# Mutating a minibinder against a Spirochaetota nucleotidyltransferase domain

The target is a nucleotidyltransferase domain-containing protein from a Spirochaetota bacterium, of which the sequence used here may be a single domain.

Target sequence: MRTGKPQKNDYPLLGAKKDFSERILSGYKDAHKAADYLKSNYSVRKVLLFGSLVNGDYFHDRSDIDIAVEGLPENCYYQAVGELMDLIHDFSIDVVDLNACNPGLIKRIIQESISL

The starting design is a helical minibinder of 64 residues: DLLRRLLRRYSRKEAITTFFRIRGEELQQSFKEKGLSKYERRRVQREEMKEWKREVKAVLAAQQ

The predicted pose of the binder on its target:
């Protein structure tokens, strides 16, 4: 029996429930767009989607997509994020460099991520 | 106002990406001076970039 995990019925029904699927789907689409861009333009080896968009608790936050990347050169990092900001308008993209993550965050990302 | 100057000379895409690159280089230089662990640098980096994103959105909204 699942307990402790939030269910949709545990939240107020105000507006947010009707938009969950579409907001989440739009987030996935933009996450894939960002991942494709990074792989095509920066030869990034791995892009992982993690955070609230993956775990289902992200129904009220319309601005953040969390991705973790491997193979993005450090000297390209800031330029790549700027390009993503120009490419993706409906969400803010947070990019985490897997080579500079603390071990605890890496473990969490691996446990809950979706490979893009 | 760095981003406004860049917008006068470059396309929107080039101005935004150059803005992030320059701010990022400045931030990386400050890390060398402070001796932060790589984990602390990552945390500061993410916080600073949120501020840069807010600045870009505000400037673009003003440009109309």

The binder's second and third helices face a site that combines a target helix, running through Tyr78, Gly82, Met85 and Asp86, with a strand bearing Asp94 and a loop around Ala100. All structures and binding effects are computed, not measured, and may be mistaken. Each trial mutates the running best, initially the starting design, and is compared with it. Mutations always refer to the binder and are carried forward only where stated.

## Trial 1: F20W, L27V and K50F

The binder's Phe20 packs against the target's Tyr78, Val81, Gly82 and Met85, while Leu27 and Lys50 only graze target Tyr78 and Asp94, respectively. With F20W, L27V and K50F, the design is predicted to bind much worse, and no reliable complex emerges. Tryptophan may be too large for the phenylalanine's place, although any of the mutations could contribute.

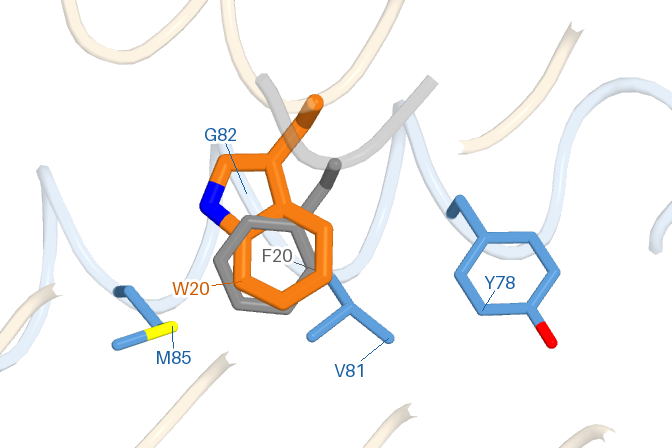
F20W with target Tyr78, Val81, Gly82 and Met85, showing the old side chain in gray, the new in orange and target residues in blue. Dashes in these pictures mark polar contacts in a single prediction; the discussion ignores those that don't recur across predictions.

## Trial 2: K13N, R42L and R46S

K13N changes a lysine resting on the target's Asp86, R42L an arginine against its Ala100, and R46S an arginine that pairs with its Asp94 and touches Val96. Predicted binding is worse, and the binder's placement becomes uncertain. Removing so much positive charge near target aspartates is a plausible cause.

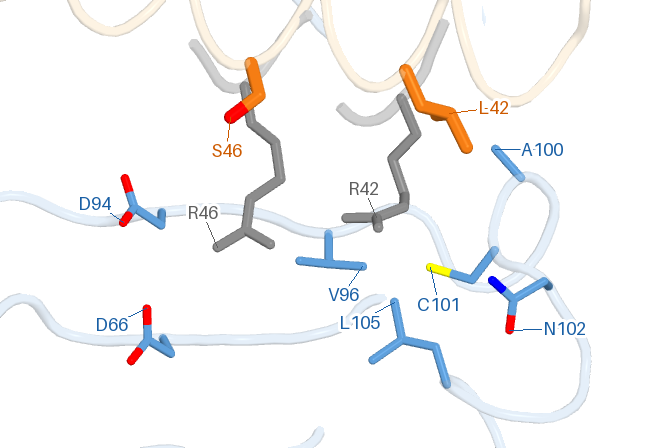
R42L and R46S near target Asp94, Val96, Ala100 and Leu105.

## Trial 3: G24R

G24R adds a long side chain where the binder's Gly24 scarcely meets the target's Tyr78. The mutant is predicted to bind worse. Arg24 packs on Tyr78, but binder Gln28 loses its hydrogen bond to that tyrosine and binder Tyr39 leaves target Cys101 and Asn102. The added bulk may shift the binder.

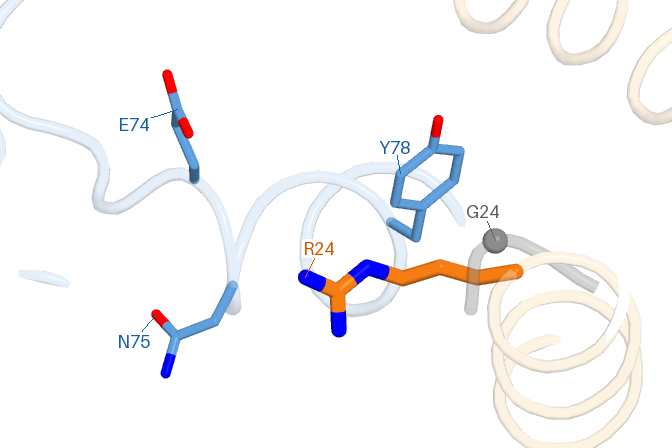
G24R beside target Glu74, Asn75 and Tyr78.

## Trial 4: F20Y

F20Y adds a hydroxyl to the binder ring that lies against target Tyr78, Val81, Gly82 and Met85. This alone yields a design predicted to bind much worse, with no dependable binding arrangement. The largely nonpolar patch probably offers neither room nor a hydrogen-bond partner for the hydroxyl.

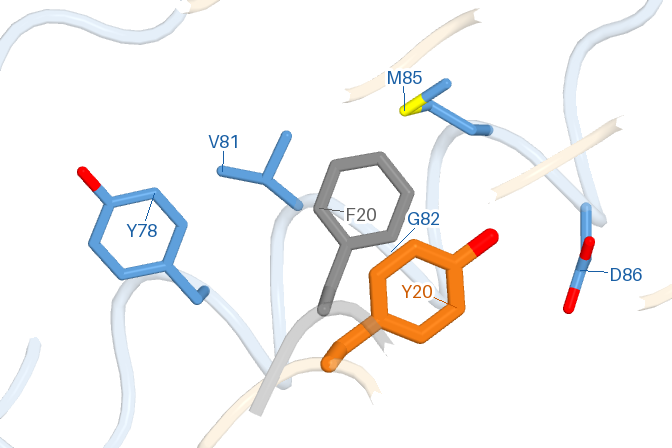
F20Y with target Tyr78, Val81, Gly82, Met85 and Asp86.

## Trial 5: Q45P

Q45P replaces a binder glutamine that packs on target Tyr77 and Tyr78 and hydrogen-bonds to the latter. Predicted binding is about the same. Pro45 retains only the packing on Tyr78, and binder Gln28 also loses its bond there. A new salt bridge from binder Arg42 to target Glu74 may compensate, though tolerance of a helix-disrupting proline is surprising.

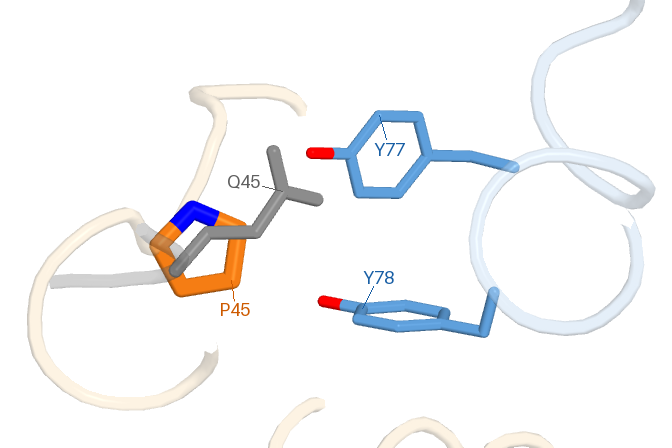
Q45P next to target Tyr77 and Tyr78.

## Trial 6: R21M

The binder's Arg21, which R21M replaces, makes only glancing contact with target Tyr78 and Gln79. The mutant is predicted to bind better and becomes the running best. Met21 packs on Gln79, as binder Thr17 now does, and binder Arg42 pairs with target Glu74. A flexible, uncharged side chain seems to settle against this edge more readily than arginine.

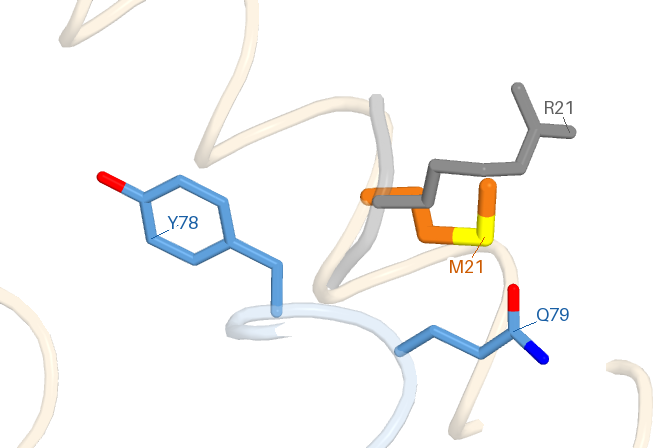
R21M beside target Tyr78 and Gln79.

## Trial 7: R12K, F20L and V56M

R12K alters an arginine that forms a salt bridge with target Asp86 and a hydrogen bond with His89. It comes with F20L, at the ring covering the target's Tyr78 to Met85 patch, and V56M, at a valine against Met85. The combination is predicted to bind much worse. Lys12 hardly reaches its partners and Leu20 holds only Val81, while Met56 still touches Met85. Shorter reach at positions 12 and 20 is the likely cost.

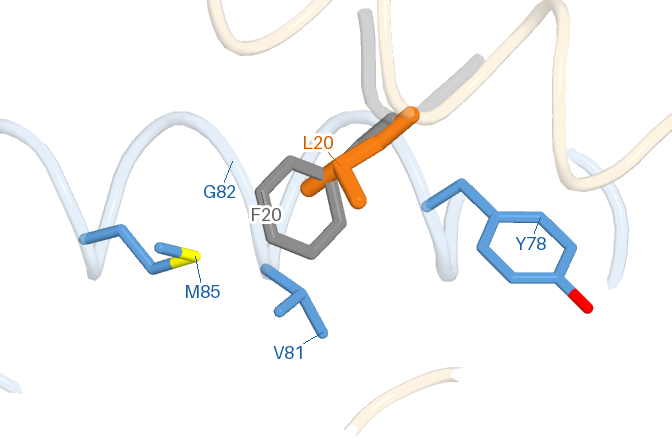
F20L with target Tyr78, Val81, Gly82 and Met85.

## Trial 8: R12N, I16A and L27F

In the binder, Arg12 engages target Asp86 and His89, Ile16 packs on Gly82, Met85 and Asp86, and Leu27 brushes Tyr78. After R12N, I16A and L27F, predicted binding is much worse and the complex is poorly defined. Asparagine cannot form the salt bridge and alanine covers less surface, so both may weaken the hold around target Asp86.

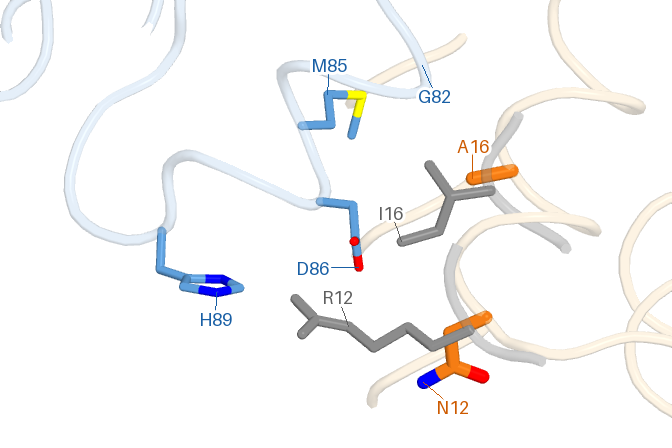
I16A and R12N near target Gly82, Met85, Asp86 and His89.

## Trial 9: K53S

K53S shortens a binder lysine that lies along target Met85 and hydrogen-bonds to the backbone of Ile93. The result is predicted to bind worse. Ser53 still touches Met85 but loses the backbone bond, presumably because it cannot reach the strand. A new salt bridge between binder Lys50 and target Asp94 appears not to make up for this.

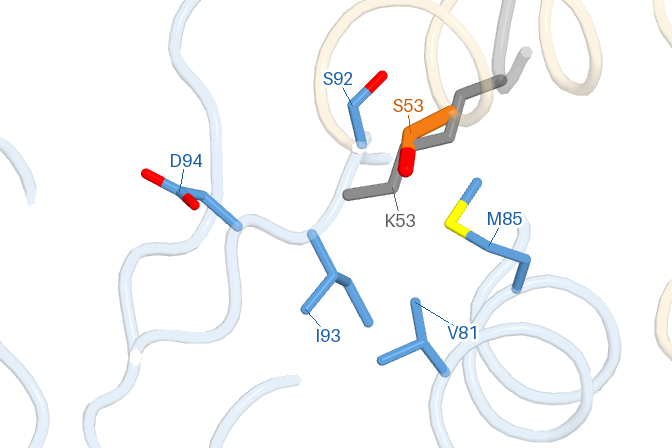
K53S with target Met85, Ile93 and Asp94.

## Trial 10: W52Y

W52Y substitutes a smaller aromatic ring for the binder tryptophan packed on target Tyr78. Predicted binding hardly changes. Tyr52 has no persistent contact with the target, which suggests that the tryptophan's contact contributes little.

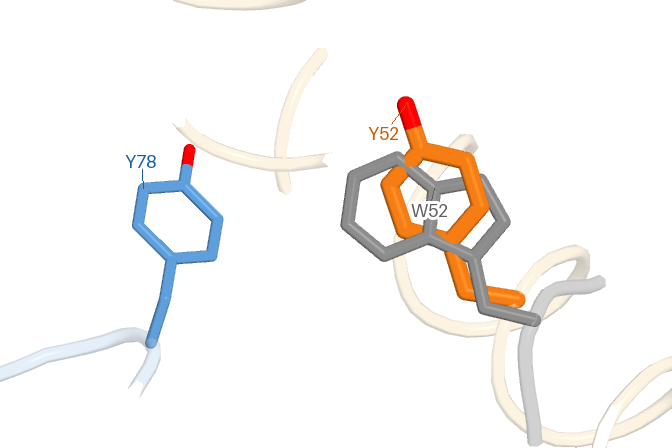
W52Y near target Tyr78.

## Trial 11: G24D

G24D puts an aspartate in place of the binder glycine that just reaches target Tyr78. This design is predicted to bind much worse. Asp24 packs on and hydrogen-bonds to Tyr78, but binder Gln28 loses its own bond there, and Met21 leaves target Gln79. Since side chains of both charges fare poorly at position 24, crowding is a reasonable explanation.

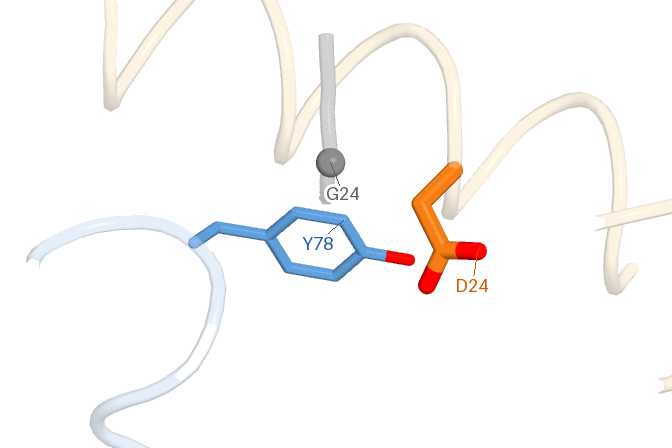
G24D beside target Tyr78.

## Trial 12: K13N, Q45N and K50R

K13N changes a lysine against target Glu83 and Asp86, Q45N a glutamine against Tyr77 and Tyr78, and K50R a lysine skimming Asp64 and Asp94. Together they are predicted to bind worse. Asn13 hydrogen-bonds to target Asp86, Asn45 keeps the bond to Tyr78, and Arg50 pairs with Asp64. However, both asparagines touch less of the target and binder Arg42 leaves target Glu74 and Ala100, losses that may outweigh the gains.

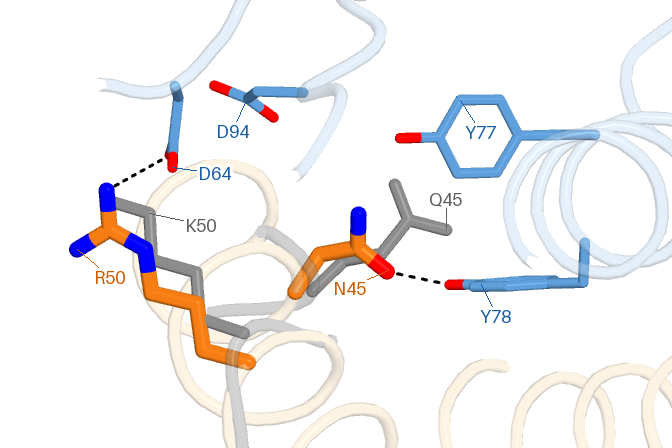
Q45N and K50R with target Asp64, Tyr77, Tyr78 and Asp94.

## Trial 13: R12E, K13R and F20I

The binder's Arg12 bonds to target Asp86 and His89, Lys13 rests on Glu83 and Asp86, and Phe20 covers the patch around Gly82. R12E, K13R and F20I give a design predicted to bind much worse. Arg13 gains a salt bridge to target Glu83 and a hydrogen bond to Tyr37, but Glu12 brings a negative charge close to Asp86, and Ile20 misses Val81. Repulsion and poorer packing probably both count.

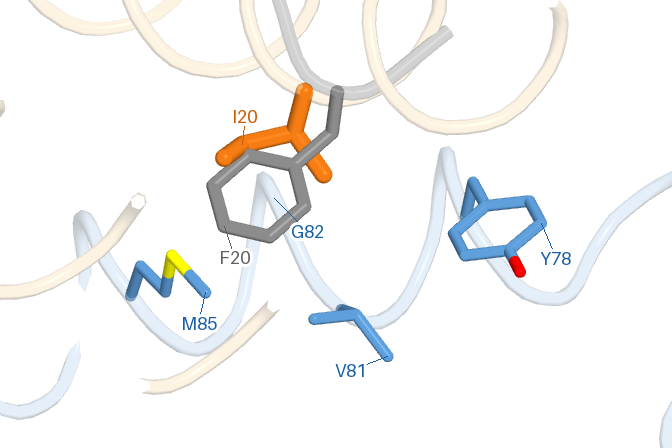
F20I with target Tyr78, Val81, Gly82 and Met85.

## Trial 14: I16E, F20I and K50E

I16E and F20I change the binder residues that share target Gly82 and Met85, and K50E reverses a charge loosely adjacent to target Asp64 and Asp94. Predicted binding is much worse, with no trustworthy placement of the binder. Both glutamates would lie near target aspartates, but their effect cannot be separated from the loss of the phenylalanine.

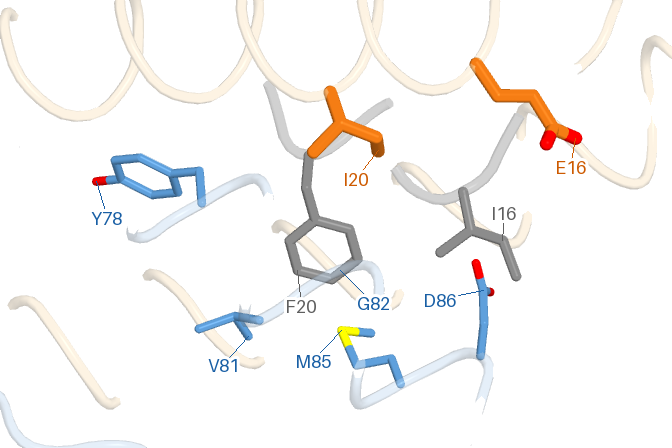
F20I and I16E near target Val81, Gly82, Met85 and Asp86.

## Trial 15: R42F

R42F replaces a binder arginine that forms salt bridges with target Glu74 and Asp97 and packs on Ala100. The mutant is predicted to bind better and is carried forward. Phe42 packs against target Val96, Ala100, Cys101 and Leu105. Burying this nonpolar surface is apparently worth more than the salt bridges, which compete with water. Leucine at this position was tried only alongside other mutations, so its own merit is unknown.

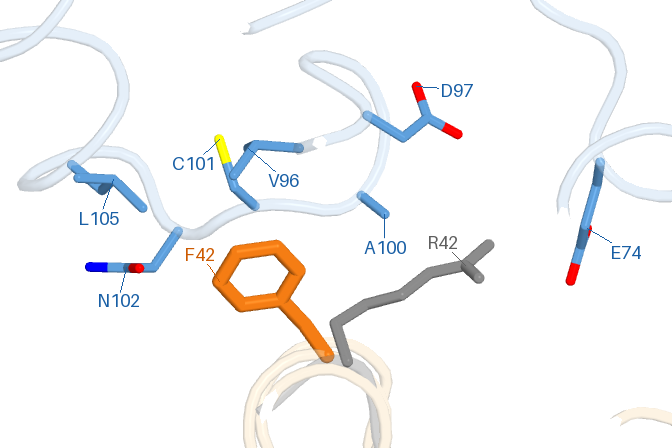
R42F among target Glu74, Val96, Asp97, Ala100, Cys101 and Leu105.

## Trial 16: T17R

T17R lengthens a binder residue that packs on target Gln79. The design is predicted to bind about as well as the running best. Arg17 keeps that contact and adds a salt bridge to target Glu83, but such a pair, if exposed to water, may bring little net benefit.

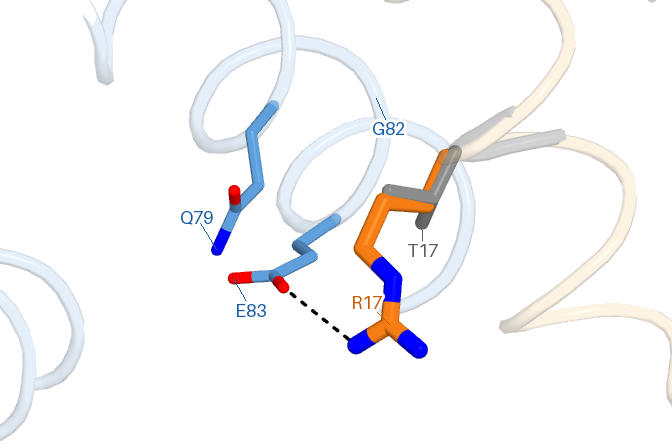
T17R with target Gln79, Gly82 and Glu83.

## Trial 17: F20Y, K38F and V56S

F20Y again alters the ring over the target's Tyr78 to Met85 patch. K38F replaces a lysine that touches target Ala100 and hydrogen-bonds to the Asn99 backbone, and V56S a valine against Met85. The variant is predicted to bind much worse. Tyr20 loses target Tyr78, Phe38 packs on Ala100 and Cys101 without the backbone bond, and Ser56 nearly leaves Met85. Given its effect in isolation, F20Y could account for the decline.

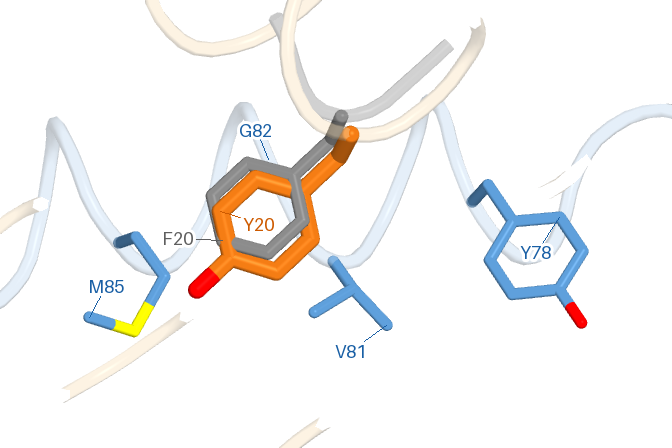
F20Y against target Tyr78, Val81, Gly82 and Met85.

## Trial 18: L3I, T17V and Q28E

L3I lies in the binder's first helix, with no lasting target contact. T17V changes the threonine against target Gln79, and Q28E the glutamine hydrogen-bonded to Tyr78. The design is predicted to bind better, and all three mutations enter the running best. Val17 packs on target Gln79, Gly82 and Glu83, Glu28 adds packing to the bond with Tyr78, and Ile3 stays clear of the target. Closer packing at positions 17 and 28 is a plausible reason, though no mutation is isolated.

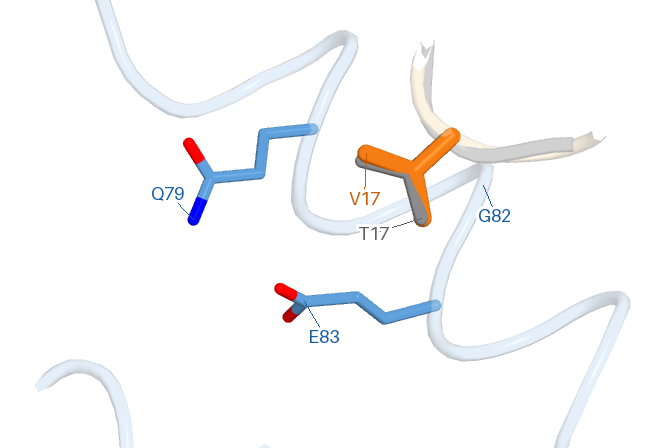
T17V with target Gln79, Gly82 and Glu83.

## Trial 19: Y39F

Y39F removes the hydroxyl from a binder tyrosine packed on target Cys101, Asn102 and Pro103. Predicted binding is essentially unchanged. Phe39 makes the same contacts, suggesting that the ring does the work.

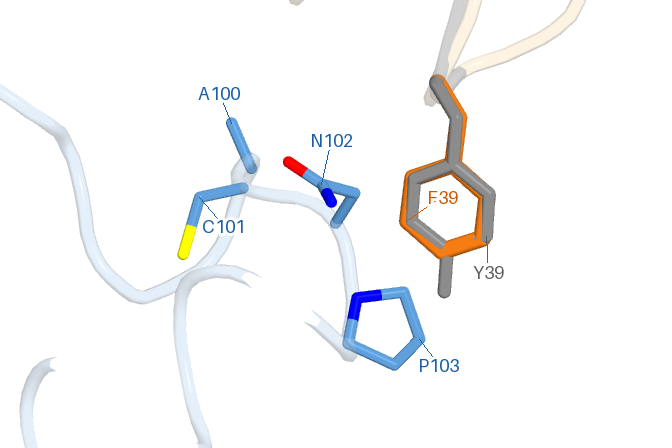
Y39F beside target Ala100, Cys101, Asn102 and Pro103.

## The resulting design

The best design overall comes from trial 18 and carries L3I, T17V, R21M, Q28E and R42F. It is predicted to bind much better than the starting design, with a confidently modelled interface.

Final sequence: DLIRRLLRRYSRKEAIVTFFMIRGEELEQSFKEKGLSKYERFRVQREEMKEWKREVKAVLAAQQ

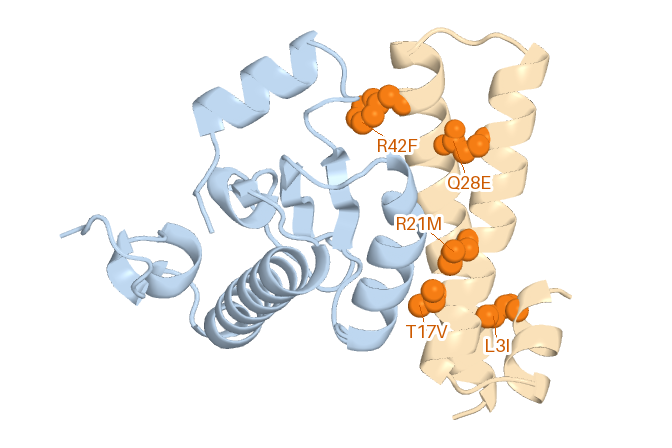
The final complex, with the target in pale blue, the binder in pale orange and side chains that differ from the start as orange spheres.

## What the target wants from a binder

The predictions favor nonpolar packing on two target patches. Over Tyr78, Val81, Gly82 and Met85, they favor phenylalanine at binder position 20: every design replacing it is predicted to bind much worse, although only tyrosine was tested alone. Binder Ile16, Val17, Met21, Met49 and Val56 extend this packing along the target helix. Over target Val96, Ala100, Cys101 and Leu105, they favor phenylalanine at binder position 42, with tyrosine or phenylalanine nearby at 39.

Around these patches, the models favor long, positively charged side chains. Binder Lys53 reaches the backbone of target Ile93, while Arg12 and Arg46, supported only by combined mutations, pair with target Asp86 and Asp94. Binder Glu28 hydrogen-bonds to target Tyr78, and positions 45 and 52 tolerate the single substitutions tried.

The predictions argue against a hydroxyl on the ring at binder position 20, charged side chains in place of Gly24, shortening Lys53 and, less certainly, acidic residues facing target Asp86. They also give little reason to add salt bridges for their own sake, since new ones often accompany unchanged or worse predicted binding.